# Designing a binder for UPF0102 protein B5G21_00295

The target is UPF0102 protein B5G21_00295 from Coriobacteriaceae, possibly one domain of it. The binder covers a surface made of a β-strand, helical residues beside it, and a loop near the start of the chain.

Target sequence: MGAEEGTLRSAYDLTDMAEGEHVDEFTAKQLGNLGELIAASYLDQRGYEVLEQGYRCPEGEADLIAYDPDEDVIVLVEVKTRRVHEPCSAEPESAVDRRKRERYRRIASCYLMDRFPVLSLRFDVIGISVTSETEAIIEHYFDVFAWEADR

The binder is a 63-residue miniprotein with one strand and two helices.

Starting design: RRRRGDKGVYRLREEVSLADVFEAAIEKFEAALEDDPDDEELRRIIEGYRKLLEQLEEREREQ

Predicted structure:
Amino acid sequence: MGAEEGTLRSAYDLTDMAEGEHVDEFTAKQLGNLGELIAASYLDQRGYEVLEQGYRCPEGEADLIAYDPDEDVIVLVEVKTRRVHEPCSAEPESAVDRRKRERYRRIASCYLMDRFPVLSLRFDVIGISVTSETEAIIEHYFDVFAWEADR
Amino acid sequence: RRRRGDKGVYRLREEVSLADVFEAAIEKFEAALEDDPDDEELRRIIEGYRKLLEQLEEREREQ
């Protein structure tokens, strides 16, 4: 009971940052943690149930796993976080390479076998662009590759 | 409820306030604290988020 709650709180714990730090002074790790917090909050506000943060299995890791009750589907979410003024790599979502897609499918299979024998699954990407000390932009890409592609 | 075809990739873009995100996190952790009021680690986390929120509000005033 307490150990499980402690693990979740570790994923959300930004308080180990140096006292007096501002968001624009966050390290890359702190920025990534912030991005995952923003994504989880966004999903929660949109009615998703966030089921896992930092899910690990023998096939790899997933940043977030959520349930979309409107579509009755489990969603594996990759979170990409950056500062706005950093050099932007123009990497289109459709260019997610074959190896990454296959890995995500295996991670999804692990999760379904561990927690839910649910047949419906979706893969999303949430991009977080931190634009200032006080604001960020969320870009939520839905269903970036099909579990069962038609094309 | 959103409808999408059987195929397609699309996106939503939304601007968010970090203060709103931190407030939502505080609310979630405070609810968890009600289940275990003696959890000192959770109190520390909540206090840390309140400090971050205070800093954000101060910066917004300066801008």

Its strand, residues 10 to 16, pairs with the target's strand through backbone hydrogen bonds to Ala136, Ile138, His140 and Phe142. Its first helix lies over the target's Leu34, Leu37 and Ile38. Its second helix faces target residues around Asp13 and Thr15, and reaches Glu133.

All structures and outcomes here are computed by a prediction model; no assay has measured any of them. Each round tests its mutations on the current lead, the best design so far.

## Round 1: L18I/F22L

Problem: Two nonpolar residues on the binder's first helix change shape. Is the L18I/F22L variant predicted to bind the target more strongly?

Solution: Yes, it appears to bind more strongly, and both mutations carry forward. Leu18 packs on the target's Val23, Ile38, Thr134 and Glu135. Ile18 gives up the first two, gains Leu34 and keeps its backbone hydrogen bond with Thr134. Phe22 packs on Leu34 and Leu37, while Leu22 only grazes Leu14 and Leu37. These contacts don't explain the gain.

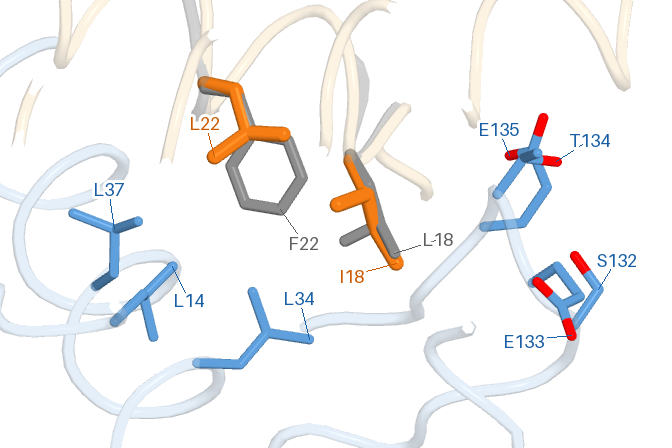
Close-up of L18I/F22L, with old side chains gray, new ones orange and target residues, including Leu34, Leu37 and Thr134, in blue. Throughout, dashed lines are the polar contacts of just the one model drawn; the discussion ignores those that don't recur across predictions.

## Round 2: E14R/K28H/L52Y

Problem: One mutation falls on the binder's strand and one on each helix. If we make E14R/K28H/L52Y, do we lose affinity?

Solution: No, we are predicted to gain it, and all three mutations join the lead. Arg14 loses Glu14's salt bridge with the target's Arg46 but keeps the backbone hydrogen bond with Ile138. Lys28 has no steady contact; His28 packs on Gly6 and hydrogen-bonds to the backbone of Leu8. Leu52 packs on Met17, and Tyr52 adds Leu14 and Ala18. The new contacts at 28 and 52 may outweigh the lost salt bridge, though the three effects can't be separated.

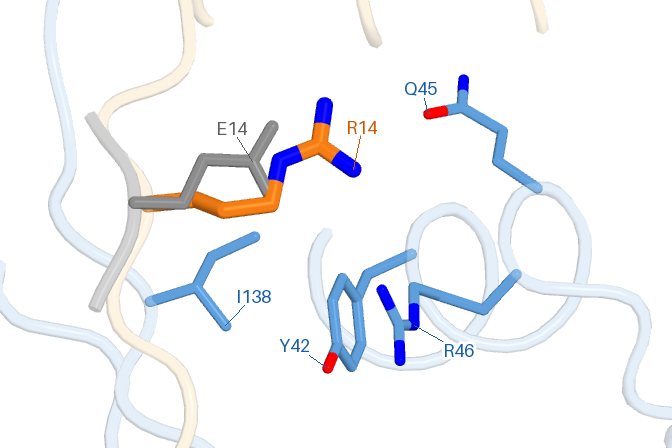
Close-up of E14R with the target's Tyr42, Gln45, Arg46 and Ile138.

## Round 3: I18Y/F29M

Problem: Both mutations sit on the first helix. Is the I18Y/F29M variant a weaker or stronger partner for the target?

Solution: Much weaker, it appears, so the lead stays as it was. Tyr18 keeps the contacts of Ile18 and adds others, including the target's Ile38 and Ala136. Phe29, however, packs on Leu8, Ser10 and Ala11, and Met29 holds none of them steadily. Losing that aromatic contact is a plausible cause, but the round doesn't isolate it.

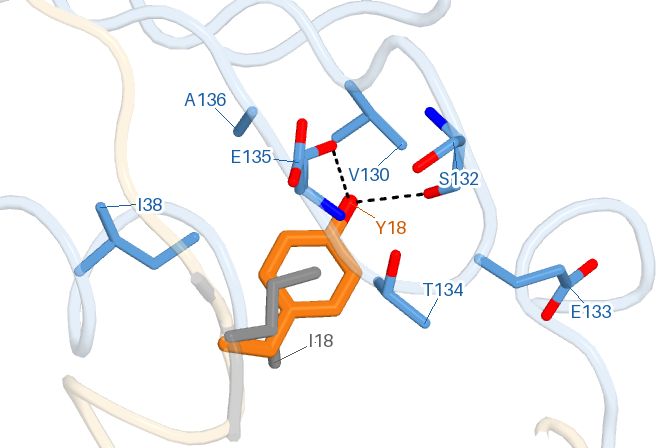
Close-up of I18Y with target residues including Ile38, Thr134, Glu135 and Ala136.

## Round 4: L12D/G48R

Problem: An acidic residue enters the strand and a basic one enters the second helix. Would the binder bind better or worse after L12D/G48R?

Solution: Worse, according to the prediction, and the lead is kept. Asp12 retains Leu12's backbone bond with the target's His140 and its packing on Phe142, and adds a hydrogen bond to Tyr42 and a salt bridge with Arg46. Gly48 makes only slight contact, whereas Arg48 packs on Thr15. Meanwhile the binder's Arg44 loses its salt bridge with Asp13 and its hydrogen bond to Thr15, perhaps because a second positive charge now sits nearby.

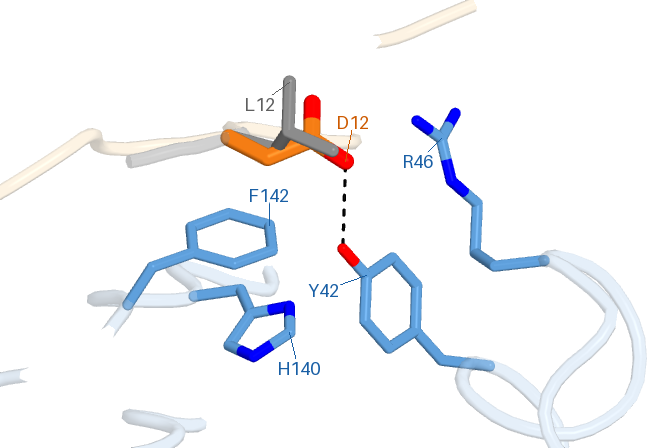
Close-up of L12D with the target's Tyr42, Arg46, His140 and Phe142.

## Round 5: Y10L/Y49H

Problem: Two tyrosines are replaced, one on the strand and one on the second helix. Relative to the current lead, would Y10L/Y49H be expected to raise or lower binding?

Solution: Lower it, most likely; neither mutation is adopted. Leu10 keeps both the backbone bond and the packing with the target's Phe142. His49 still packs on Tyr12 and Leu14, and gains Leu37, but Tyr49's hydrogen bond to the backbone of Tyr12 is gone. That loss may contribute.

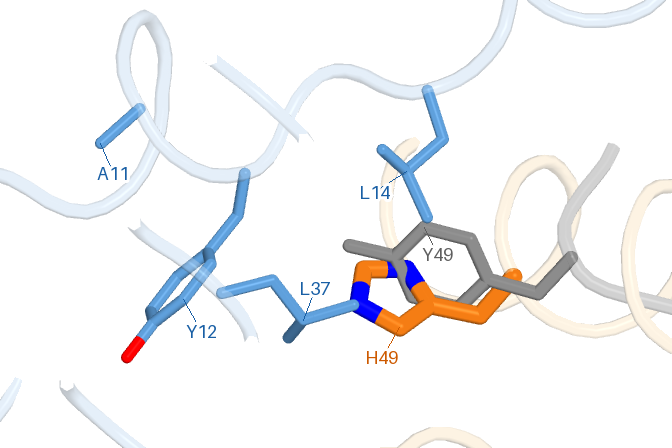
Close-up of Y49H with the target's Ala11, Tyr12, Leu14 and Leu37.

## Round 6: L12W/V16K

Problem: The strand receives a large aromatic residue and a charged one. Is the L12W/V16K variant predicted to bind the target more strongly?

Solution: No, it appears to bind far more weakly, and the lead stands. Trp12 repeats Leu12's contacts with the target's His140 and Phe142. Lys16 keeps the backbone bond with Ala136 and gains a hydrogen bond to Gln45, but loses Val16's packing on Ala136. A charged side chain probably suits this nonpolar spot poorly.

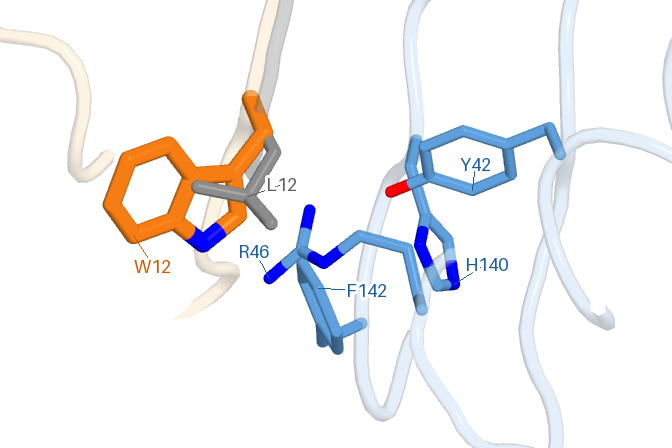
Close-up of L12W with the target's Tyr42, Arg46, His140 and Phe142.

## Round 7: I18S/R59N

Problem: One residue on each helix becomes a small or uncharged polar one. If we make I18S/R59N, do we lose affinity?

Solution: Yes, predicted affinity falls sharply, so the lead is unchanged. The model gives no reliable placement for this variant, so its contacts can't be read. At stake are Ile18's packing on the target's Leu34, Thr134 and Glu135, and Arg59's salt bridge with Glu133 and hydrogen bonds to the backbone of Gly20 and Glu21. Uncharged Asn can't restore that salt bridge.

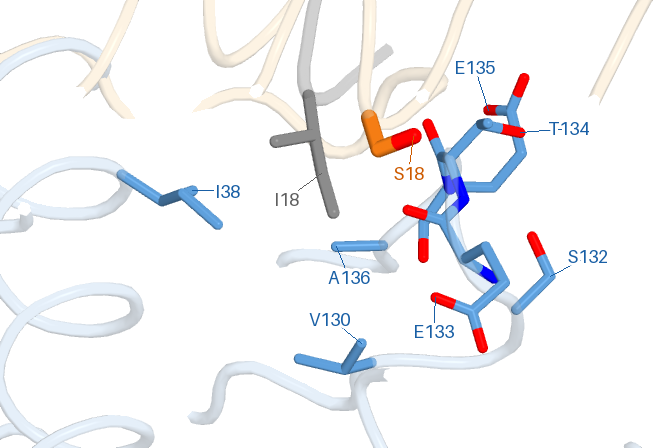
Close-up of I18S, laid onto the earlier design's pose, with target residues including Ile38, Thr134, Glu135 and Ala136.

## Round 8: V9I/L12D/G48R

Problem: The pair from round 4 returns with a slightly larger residue at position 9, just before the strand. Is the V9I/L12D/G48R variant a weaker or stronger partner for the target?

Solution: Weaker, it appears, and the lead remains. Ile9 packs on the target's Tyr141 just as Val9 does. Asp12 again reaches Tyr42 and Arg46, this time without packing on Phe142. Arg48 packs on Thr15, and Arg44 again loses Asp13 and Thr15. Crowding of positive charge near Arg44 remains a possible reason.

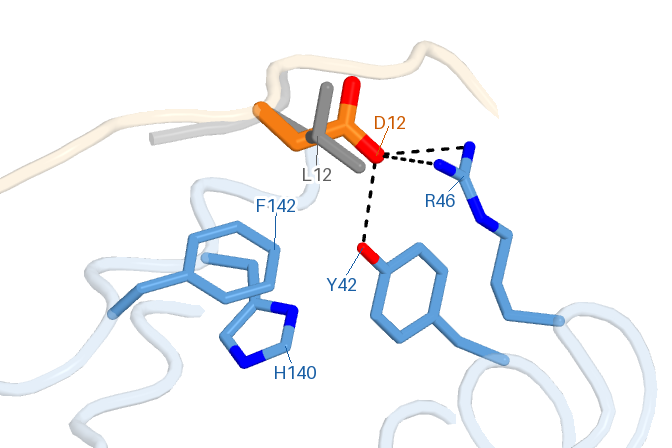
Close-up of L12D in the V9I/L12D/G48R variant, with the target's Tyr42, Arg46, His140 and Phe142.

## Round 9: I18K/H28L

Problem: On the first helix, a nonpolar residue becomes charged and a polar one becomes nonpolar. Would the binder bind better or worse after I18K/H28L?

Solution: Much worse, the model predicts, and the lead holds. Again there is no trustworthy pose, so no new contacts can be described. In the lead, Ile18 packs on the target's Leu34, Thr134 and Glu135, while His28 packs on Gly6 and hydrogen-bonds to the backbone of Leu8. A leucine side chain can't form that hydrogen bond.

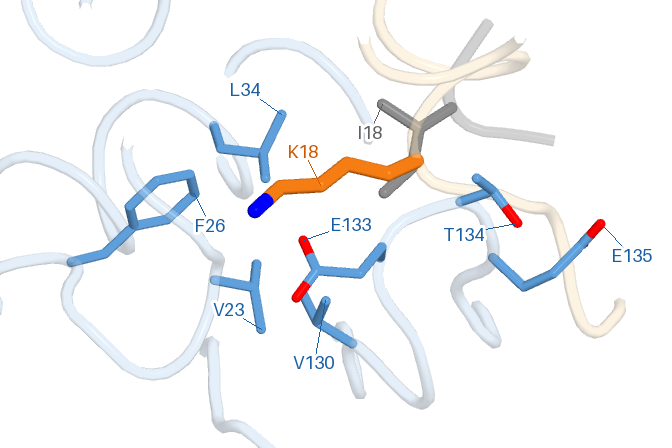
Close-up of I18K, laid onto the earlier design's pose, with target residues including Val23, Leu34, Thr134 and Glu135.

## Round 10: V21A/E41R/G48R

Problem: The first helix loses bulk while the second gains two arginines. Relative to the current lead, would V21A/E41R/G48R be expected to raise or lower binding?

Solution: Lower it considerably, most likely, so nothing carries forward. Ala21 keeps Val21's packing on the target's Ile38 but loses Leu37. Glu41 sits near Asp13, a like charge; Arg41 forms a salt bridge there but comes close to Arg9. Arg48 packs on Thr15 and bonds to its backbone, while Arg44 loses both Asp13 and Thr15. The smaller Ala21 may be part of the cost.

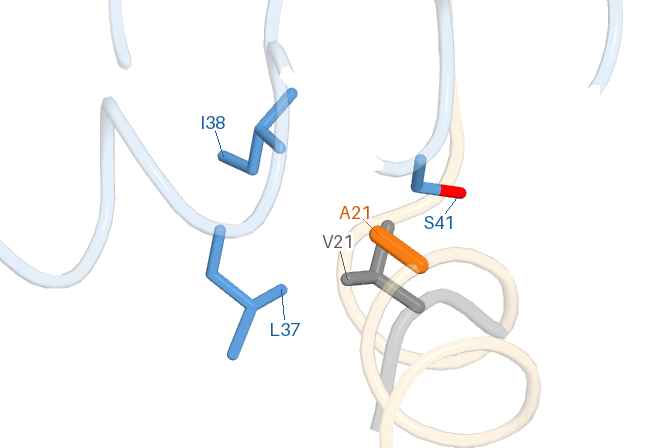
Close-up of V21A in the V21A/E41R/G48R variant, with the target's Leu37, Ile38 and Ser41.

## Round 11: V16F/L56R

Problem: The strand gains a bulky ring, and the second helix gains a charge. Is the V16F/L56R variant predicted to bind the target more strongly?

Solution: No, it appears to bind far more weakly, leaving the lead in place. Phe16 packs on the target's Ile38, Tyr42, Gln45 and Ile138, but loses Val16's backbone bond and packing with Ala136. Leu56 packs on Thr134; Arg56 makes only passing contact there. Phe16's bulk may disturb the strand pairing.

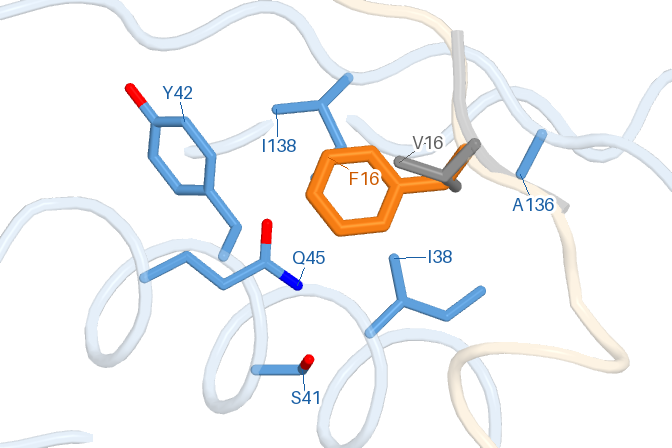
Close-up of V16F with target residues including Ile38, Tyr42, Gln45 and Ala136.

## Round 12: Y10L/G48R/R59A

Problem: Y10L and G48R reappear, now alongside a truncated Arg59. If we make Y10L/G48R/R59A, do we lose affinity?

Solution: Yes, affinity is predicted to fall, and the lead survives. Leu10 here loses both the backbone bond and the packing with the target's Phe142. Arg48 packs on Thr15 as Arg44 loses Asp13 and Thr15. Ala59 drops the salt bridge with Glu133 and the bonds to the backbone of Gly20 and Glu21, which so short and uncharged a side chain can't replace.

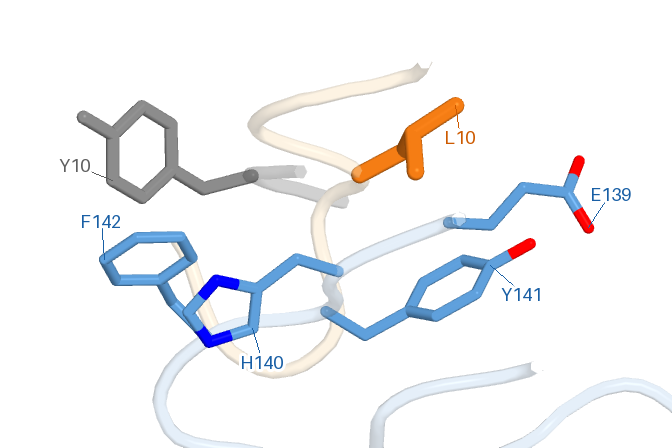
Close-up of Y10L with the target's Glu139, His140, Tyr141 and Phe142.

## Round 13: R4Q/V21A/F29L

Problem: One mutation lies in the leading loop and two on the first helix. Is the R4Q/V21A/F29L variant a weaker or stronger partner for the target?

Solution: Weaker, it appears, so the lead is retained. Position 4 has no steady contact before or after. Ala21 again keeps the target's Ile38 and loses Leu37. Leu29 barely reaches Ala11, whereas Phe29 also packs on Leu8 and Ser10. The two smaller side chains probably cover the target less well.

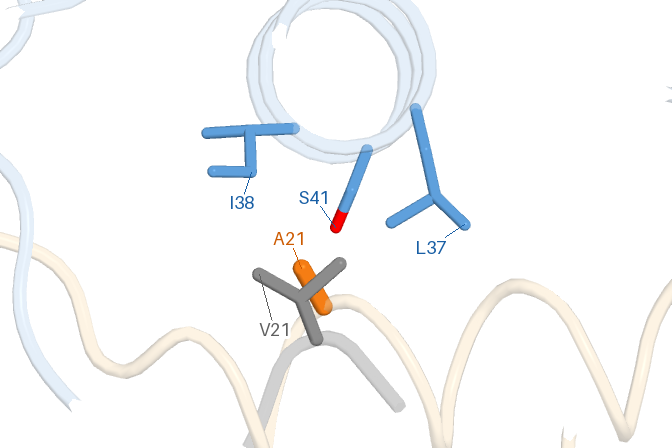
Close-up of V21A in the R4Q/V21A/F29L variant, with the target's Leu37, Ile38 and Ser41.

## Round 14: R13K/V21I/L42Q

Problem: A basic residue is swapped for another, a nonpolar one grows, and a third turns polar. Would the binder bind better or worse after R13K/V21I/L42Q?

Solution: Worse, apparently, by the model's estimate; the lead doesn't change. Lys13 packs on the target's Ile137 and Glu139 as Arg13 does. Ile21 keeps Leu37 and Ile38 and adds Ser41. Position 42 shifts from light contact with Ala11 to light contact with Arg9 and Ser10. Nothing here accounts for the decline.

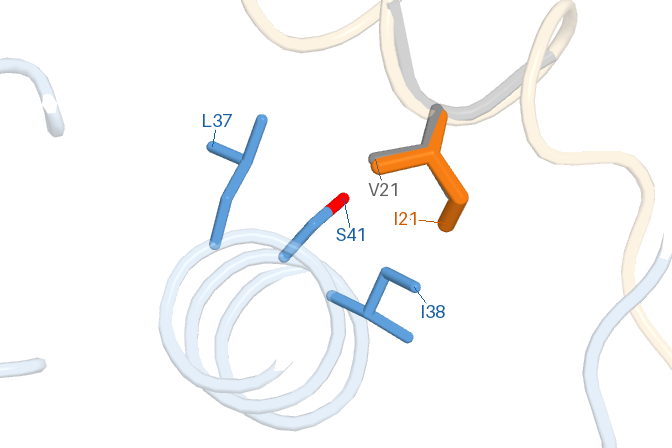
Close-up of V21I with the target's Leu37, Ile38 and Ser41.

## Round 15: R11K/Y52W/R59L

Problem: One mutation is on the strand and two are on the second helix. Relative to the current lead, would R11K/Y52W/R59L be expected to raise or lower binding?

Solution: Lower it, most likely, and the lead persists. Lys11 keeps the target's Tyr141 and adds a salt bridge with Glu139. Trp52 trades Ala18 for Phe26 and Leu34. Leu59 still packs on Glu133 but loses Arg59's salt bridge and its bonds to the backbone of Gly20 and Glu21. Removing that charge is a plausible contributor.

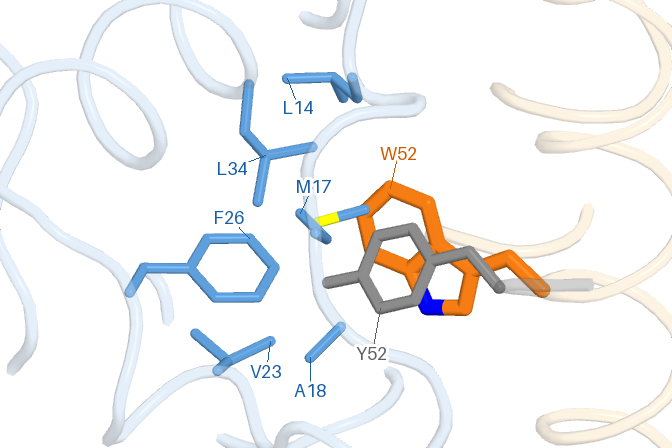
Close-up of Y52W with target residues including Leu14, Met17, Phe26 and Leu34.

## Round 16: A24T/E60L

Problem: Each helix changes once, near the edge of the contact. Is the A24T/E60L variant predicted to bind the target more strongly?

Solution: No, it appears to bind more weakly, and the lead stays. Thr24 touches the target's Gln45 as lightly as Ala24 does, and Leu60 packs on Thr134 just like Glu60. Elsewhere, Tyr52 loses Leu14. The contacts give little explanation.

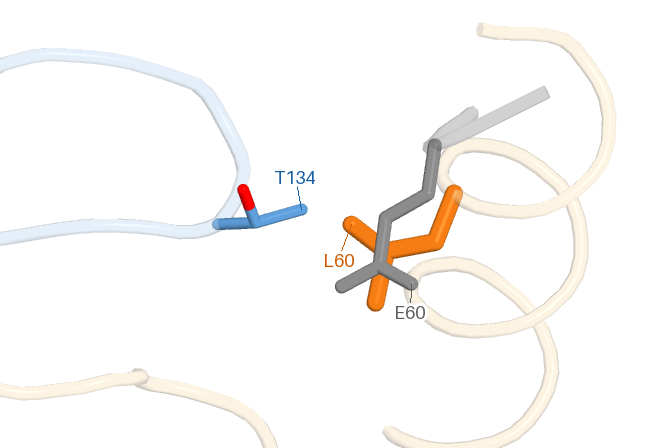
Close-up of E60L with the target's Thr134.

## Round 17: I18L/L22E/L42M

Problem: Position 18 returns to leucine, position 22 becomes acidic, and position 42 becomes methionine. If we make I18L/L22E/L42M, do we lose affinity?

Solution: Yes, predicted affinity drops steeply, so the lead is untouched. Leu18 keeps its backbone bond with the target's Thr134 but exchanges Leu34 for Ile38. Glu22 lies lightly against Leu14 and Leu37, as Leu22 does, and Met42 has no steady contact. A charge beside those two leucines is probably unfavorable.

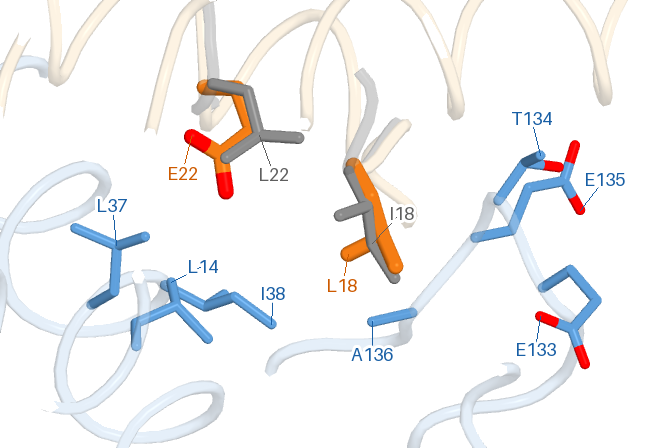
Close-up of I18L/L22E with target residues including Leu14, Leu37, Ile38 and Thr134.

## Round 18: F29H/Y49L

Problem: An aromatic residue on each helix is replaced. Is the F29H/Y49L variant a weaker or stronger partner for the target?

Solution: Weaker, it appears, and neither mutation is kept. His29 packs on the target's Tyr12 in place of Phe29's Leu8, Ser10 and Ala11. Leu49 keeps Leu14 but loses Tyr12, including the hydrogen bond to its backbone, which a leucine side chain can't make.

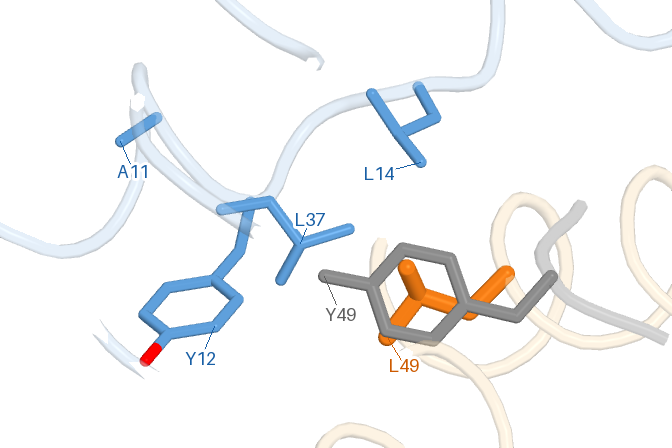
Close-up of Y49L with the target's Ala11, Tyr12, Leu14 and Leu37.

## Round 19: R11I/A25I/E60Q

Problem: The strand loses a charge, the first helix gains bulk, and the second helix loses a charge. Would the binder bind better or worse after R11I/A25I/E60Q?

Solution: Much worse, the prediction says, and the lead is unaltered. Ile11 still packs on the target's Tyr141, and Gln60 on Thr134. Ile25 gains packing on Leu37 just as Val21 loses it, so the bulkier residue may be displacing its neighbor.

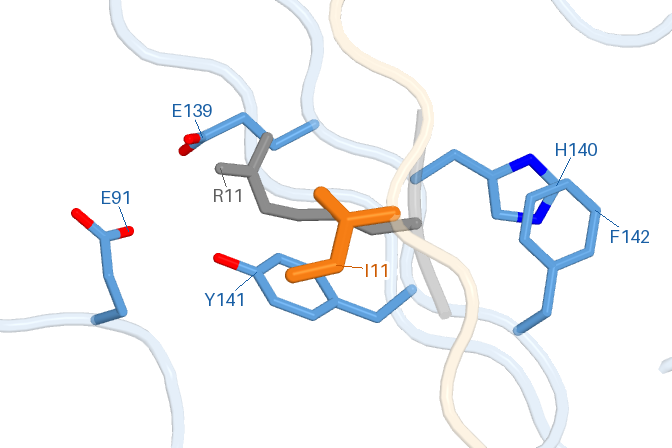
Close-up of R11I with target residues including Glu139, His140, Tyr141 and Phe142.

## The best design

The overall best is the lead from round 2, which carries L18I/F22L/E14R/K28H/L52Y and is predicted to bind far better than the starting design.

Final design: RRRRGDKGVYRLRREVSIADVLEAAIEHFEAALEDDPDDEELRRIIEGYRKYLEQLEEREREQ

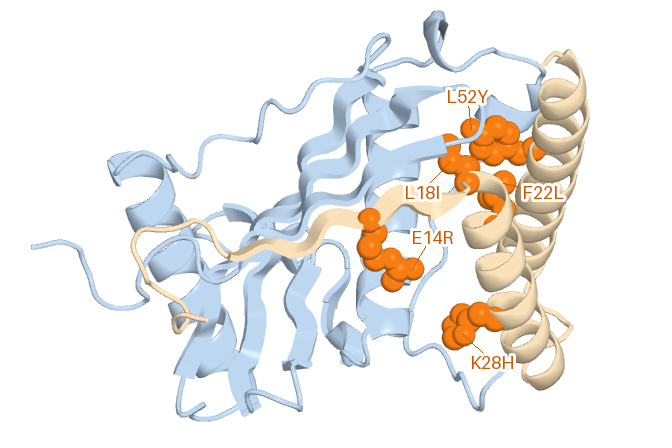
The whole final complex, with the target pale blue, the binder pale orange and the side chains that differ from the start shown as orange spheres.

## What this target wants from a binder

The predictions favor a strand that pairs with the target's residues 136 to 142 through the backbone of Tyr10, Leu12, Arg14 and Val16. Position 16 seems to want a modest nonpolar side chain: rounds with Lys or Phe there fall far behind.

On the first helix, Ile18 looks best against Leu34 and Thr134; every round that replaces it does far worse, though always with other mutations. Val21 suits Leu37 and Ile38, Leu22 is preferable to an acid, and Phe29 covers the loop at Leu8 to Ala11 better than Met, Leu or His. His28 adds a polar contact beside it.

On the second helix, Tyr49 offers both a ring and a hydrogen bond, Tyr52 a broad nonpolar contact, and Arg59 a positive charge for Glu133. Arg44 pairs with Asp13, and each round with G48R loses that pairing.

What to avoid, then, is charge against the nonpolar patches, bulk at position 16, and an extra arginine at position 48. Mutations always came in groups, so these are leanings rather than rules, and extra contacts alone did not predict a better design.